# Nanobody mutations against an Acidobacteriota HEPN domain protein

The target is a HEPN domain-containing protein from an Acidobacteriota bacterium.

Target sequence: MQQLREHQRMQLESRPASSARPPLVASPAPRDVWWEHCRNNLGIARLLVHEGRPEALVATACWMAVESACRAALEQAGLPYAGDLEASLEQLAAPPDIWELQQLGRPARRLAGAERAVAWMASYLKRMAPDRTWGY

Starting nanobody, numbered sequentially like the target: QVQLQESGGGLVQAGGSLRLSCAASGSISGFNLVGWYRQAPGKQRELVAHSIGKNGTEYADSVKGRFTISRDNAKNTVYLQMNSLKPEDTAVYYCNAFRLGSDLEEYDYWGQGTQVTVSS

Every structure and outcome here is a computed view of the interface, and none is a laboratory measurement.

## The CDR loops around target residues Q91 to M128

The K54D variant's predicted affinity for the target is maintained relative to the parent, the best design so far. In CDR2, K54 forms a backbone-to-backbone hydrogen bond with the target's Q91, whereas D54 holds no steady contact. That bond seems dispensable here, but with no gain the parent stays.

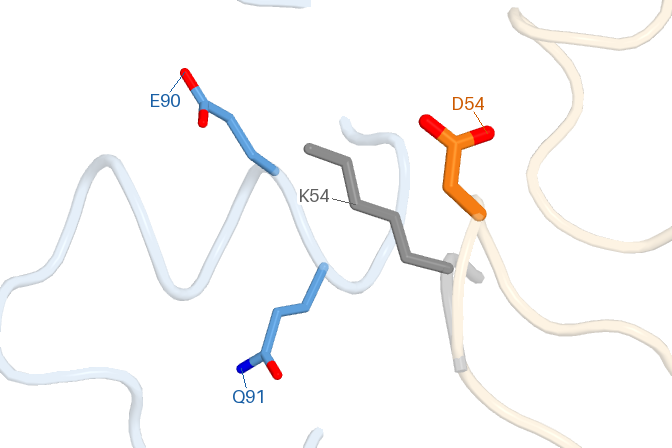
K54D near the target's E90 and Q91, with the old side chain in gray, the new one in orange and target residues in blue. Here and below, any dashes link polar atoms that lie close in one sampled model; some don't hold up in repeat predictions, and the text doesn't count them.

Per the model, F31H+N32H+L100F probably impairs recognition of the target severely. In the parent's CDR1, F31 grazes the target's A93, while N32 hydrogen-bonds to the backbone of L92 and A93 and rests against Y124. In CDR3, L100 lies against the target's W120, S123 and Y124, its backbone bonded to W120. The candidate cannot be placed with confidence and is dropped. Rings at 32 and 100 may crowd these sites, though no single mutation can be blamed.

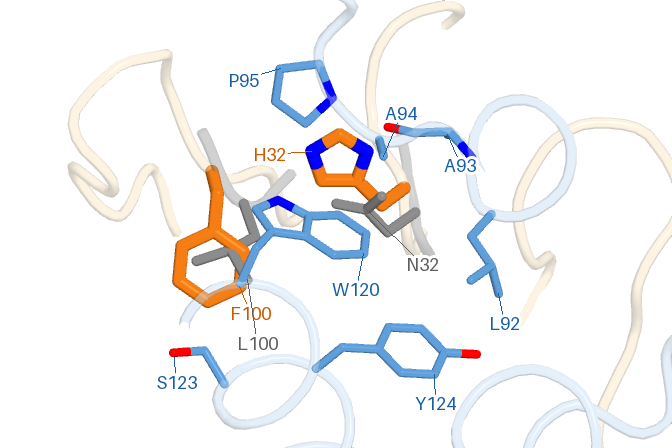
N32H and L100F with the target's L92 to P95, W120, S123 and Y124.

The next candidate is I52L+G101D, a looser predicted binder than the parent. CDR2 residue 52 moves its contact from the target's M128 to A77. In CDR3, G101's backbone hydrogen bond to the target's W120 gives way to D101 brushing P95 and W120, an uninviting pair for a charge. The binder's D103 gains a salt bridge with the target's R116, apparently too little to compensate. Neither mutation is kept.

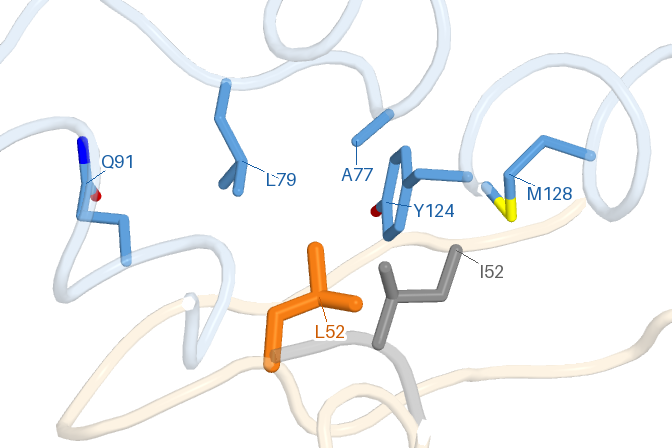
I52L among the target's A77, L79, Q91, Y124 and M128.

The G30N+F31Y variant's computed affinity for the target increases. Both CDR1 positions only skim the target's A93, before and after, so the contacts do not explain the gain. Replacing a flexible glycine might steady the loop, but that is conjecture. This candidate becomes the parent.

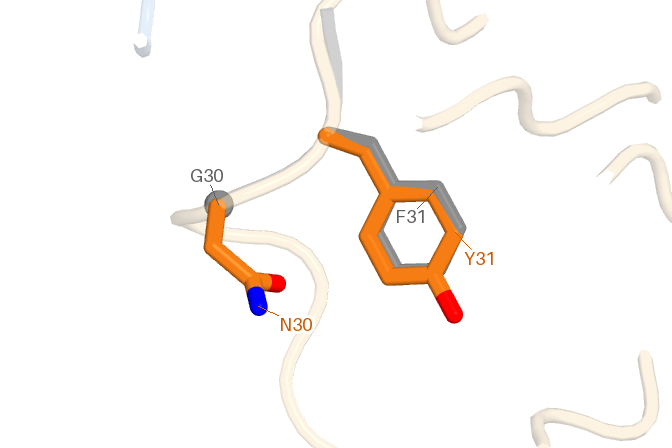
G30N and F31Y, with no target residue near enough to draw.

## CDR2 and the target's Y124 to M128 patch

According to the model, K54N+F98W+E106W probably weakens recognition of the target. N54 keeps the backbone bond to the target's Q91 and adds one to the E90 backbone, but lacks lysine's side-chain packing with Q91. In CDR3, W98 lies against the target's R127 as F98 does, and W106 presses on Y124 and R127, where E106 only grazes R127. Meanwhile, the binder's N32 loses its bond to the target's A93 backbone. The added aromatic bulk brings no net benefit in this combination, and the parent stays.

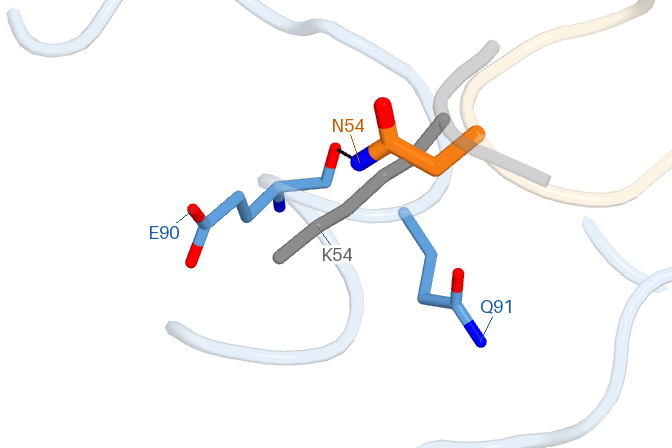
K54N beside the target's E90 and Q91.

With I52M, the nanobody is expected to bind far more loosely than the parent. The parent's I52 lightly touches the target's A77, L79 and Y124. M52 sits more firmly against A77 and M128, while the binder's K54 loses its packing with the target's Q91. This lone mutation suggests that a longer, more flexible chain unsettles CDR2. Together with the leucine candidate, it points to a preference for compact, beta-branched isoleucine, which stays.

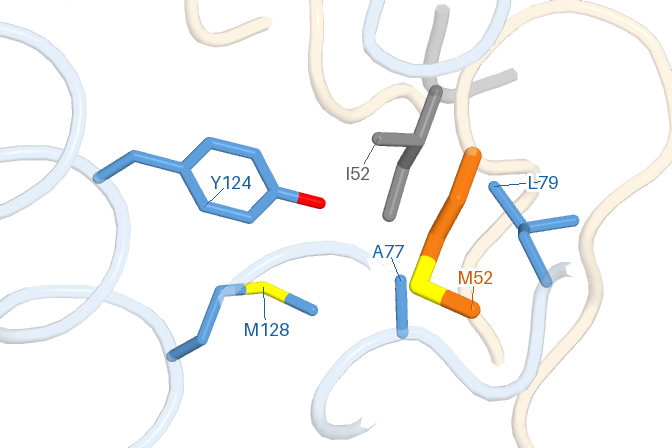
I52M among the target's A77, L79, Y124 and M128.

The S29F+Y31F+F98L variant's modelled affinity drops sharply. In the parent, S29 and Y31 of CDR1 skim the target's A93, and F98 lies against R127. The model finds no reliable placement for the candidate, so there are no new contacts to read. Leucine removes a ring that suits arginine's flat, charged group, and F29 adds bulk, but their effects cannot be separated. The candidate is discarded.

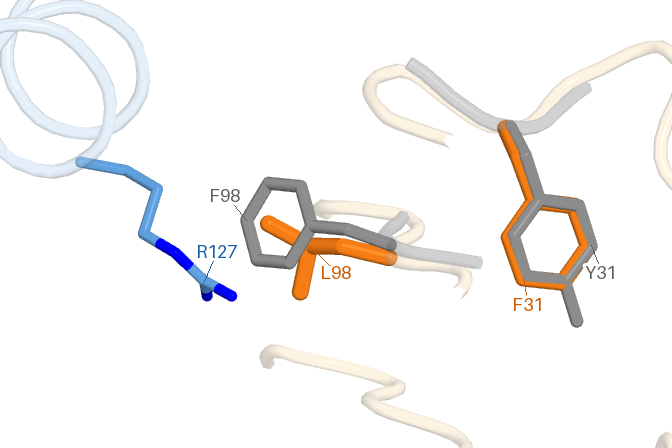
F98L and Y31F, with the target's R127.

Per the model, Y31F+K54R+F98W probably enhances recognition of the target. Residue 31 still just brushes the target's A93. R54 retains the packing and backbone bond with the target's Q91, and also lies along E90 and forms a salt bridge with it. The larger ring of W98 covers the target's Y124 as well as R127. Around R127, the binder gains packing from L33 and a hydrogen bond from N96, but loses the D108 salt bridge.

All three mutations enter the parent. Y31F and F98W have each appeared in an unfavorable combination, so sharing in a loss need not disqualify a mutation. The E90 salt bridge and broader aromatic contact are plausible contributors, though neither is isolated.

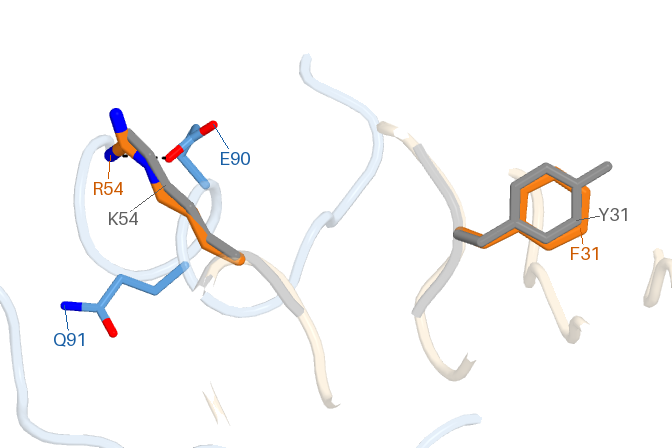
K54R and Y31F, with the target's E90 and Q91.

Next comes E58Q, which gives a tighter predicted binder than the parent. E58, in CDR2, has no lasting target contact. Q58 rests against the target's M128 and hydrogen-bonds to its backbone. Glutamine is uncharged and can donate a hydrogen bond, which charged glutamate cannot, and this probably suits the site. The target's Y124 also gains a backbone hydrogen bond from the binder's N32 and packing from L33 and I52. E58Q is carried forward.

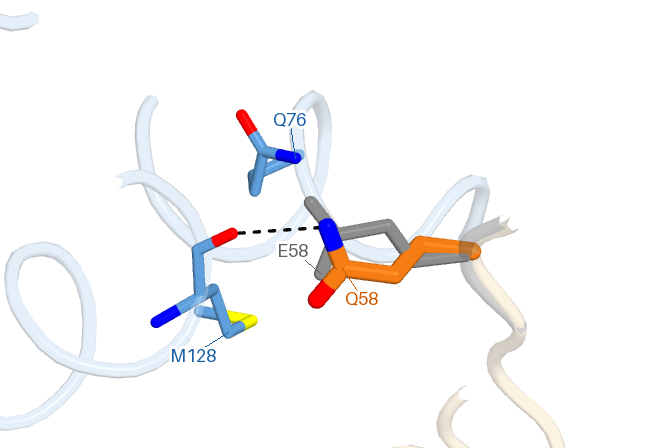
E58Q near the target's Q76 and M128, with the old binder overlaid on the new pose.

## CDR3 along the target's W120 helix

The G101A variant's predicted affinity is essentially unchanged. A101 makes the same backbone hydrogen bond to the target's W120 as glycine. A methyl group seems to fit without adding anything, and the parent keeps G101.

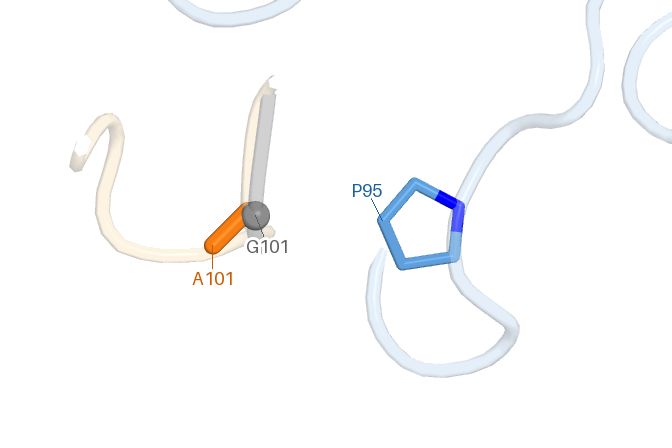
G101A beside the target's P95.

In the model, L100V+G101V probably leaves recognition of the target intact. The shorter V100 keeps its packing and backbone bond with the target's W120 but lets go of S123, which the binder's W98 now touches. V101 loses its backbone bond and only brushes the target's P95 and W120, and the binder's N32 loses its packing with W120. This part of CDR3 appears to tolerate modest nonpolar substitutions, even without the bond from 101. The parent is retained.

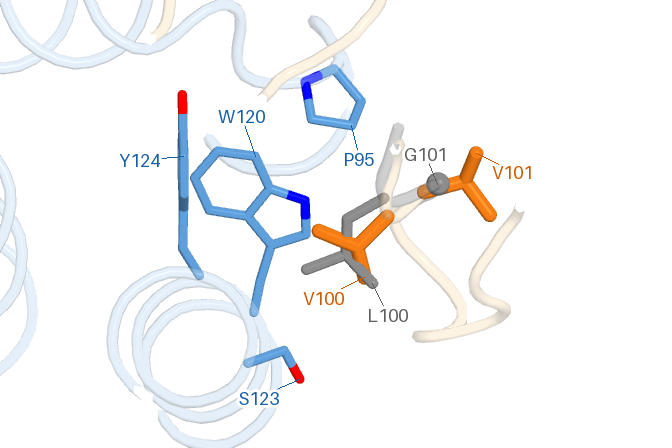
L100V and G101V with the target's P95, W120, S123 and Y124.

For N55K+N96G+L104H, the prediction is a much looser binder than the parent. CDR2 residue 55 grazes the target's L79 either way. In CDR3, G96 gives up asparagine's hydrogen bond to the target's R127, while H104 keeps leucine's contacts with A119 and W120 and adds a hydrogen bond to S123. The pose shifts: the binder's W98 reaches the target's M128 and its E106 forms a salt bridge with R127, but its N32 loses hold of W120 and Y124. The lost contacts seem to outweigh the new ones, and the candidate is set aside.

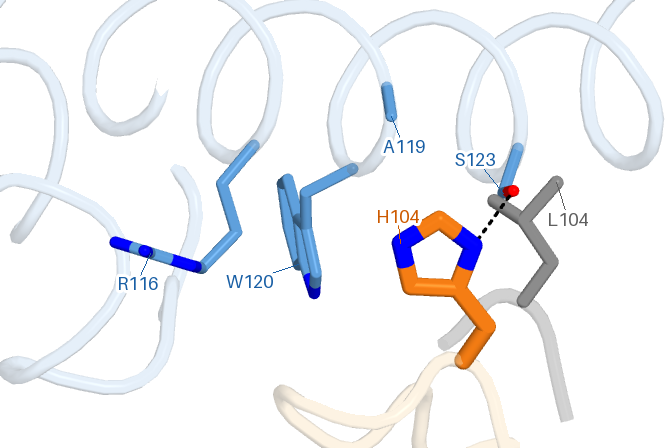
L104H near the target's R116, A119, W120 and S123, with the old binder overlaid on the new pose.

## CDR2 beside the target's A77 and L79

The G56I variant's computed affinity falls steeply. G56 lightly touches the target's A77 and L79, and I56 settles against L79, a seemingly natural hydrophobic match. Yet over in CDR1, N32 loses its packing with the target's W120 and Y124 and its backbone bond to Y124. A side chain at 56 may prop the binder away or distort a turn that needs glycine. G56 stays.

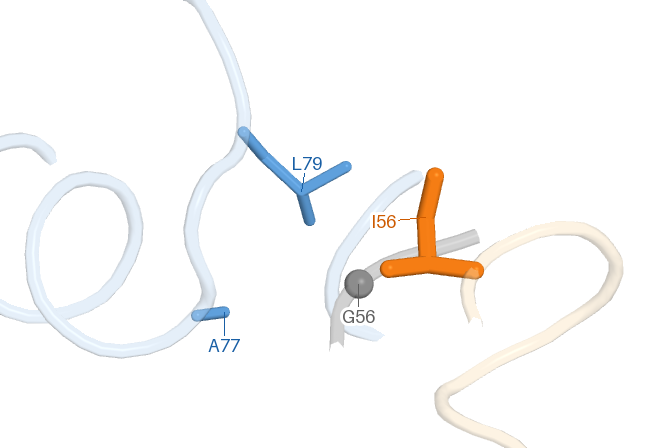
G56I beside the target's A77 and L79.

By the model's account, L33I+G56D+L104E probably does serious harm to recognition of the target. In CDR1, L33 spans the target's Y124, R127 and M128, but I33 reaches only M128. D56 presses on the target's L79. E104 keeps contact with the target's A119 and bonds to S123, but loses leucine's packing with W120. The binder's Q58 gains a bond to the target's Q76 backbone, while N32 loses the same contacts as with G56I. That repetition implicates position 56, although reduced nonpolar packing may contribute too. The parent stays.

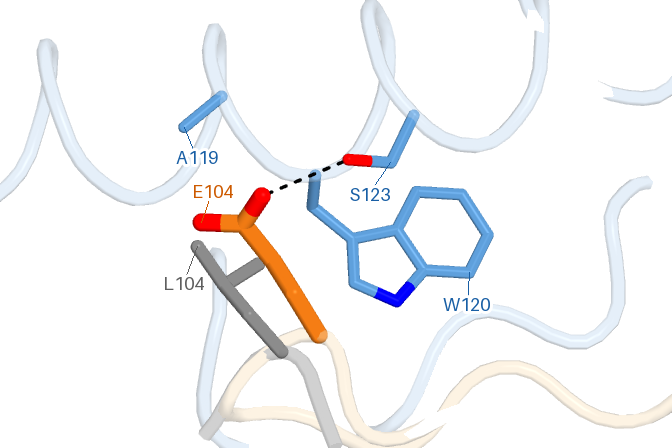
L104E beside the target's A119, W120 and S123.

The T57W+G101N candidate is expected to bind more loosely than the parent. T57, in CDR2, shares a backbone-to-backbone hydrogen bond with the target's A77, whereas W57 finds no steady contact. N101 loses the backbone bond to the target's W120 and only skims P95 and W120. The binder's H50 gains contact with the target's M128, and its Q58 bonds to the Q76 backbone, but its N32 and L33 both lose Y124. Since V101 drops the same W120 bond without an overall cost, suspicion falls on W57 or on polarity at 101. Neither mutation is kept.

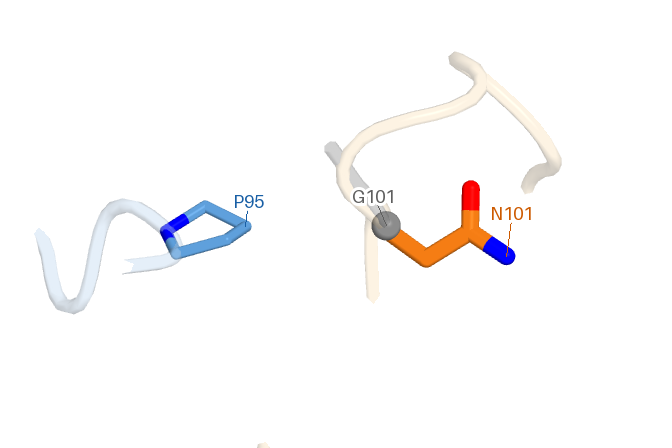
G101N beside the target's P95.

## What the target asks of a binder

The best design carries G30N+K54R+E58Q+F98W, with position 31 back to phenylalanine. It is predicted to bind far better than the starting nanobody, through a confidently modelled interface.

Final sequence: QVQLQESGGGLVQAGGSLRLSCAASGSISNFNLVGWYRQAPGKQRELVAHSIGRNGTQYADSVKGRFTISRDNAKNTVYLQMNSLKPEDTAVYYCNAWRLGSDLEEYDYWGQGTQVTVSS

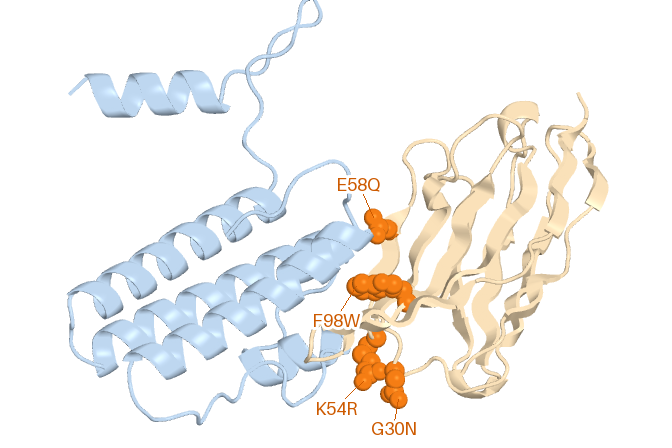
The final complex, with the target in pale blue, the binder in pale orange and side chains that differ from the start as orange spheres.

The predictions favor a binder centered on the target's helical face of W120, Y124, R127 and M128. Binder residues L33, I52 and W98 supply nonpolar and aromatic packing there, while N32 links that helix to the target's L92 and A93 backbone. In CDR3, leucines at 100 and 104 cover the target's W120, S102 bonds to D97, and N96 and D108 give R127 polar partners. At the edges, the predictions favor neutral glutamine at 58 for the target's M128 and, less certainly, arginine at 54 for E90.

They also favor keeping isoleucine at 52, glycine at 56, threonine at 57 and glycine or a small nonpolar residue at 101. Methionine at 52 and isoleucine at 56 are the clearest things to avoid. More broadly, the predictions disfavor gaining a local contact at the expense of the hold on the target's Y124.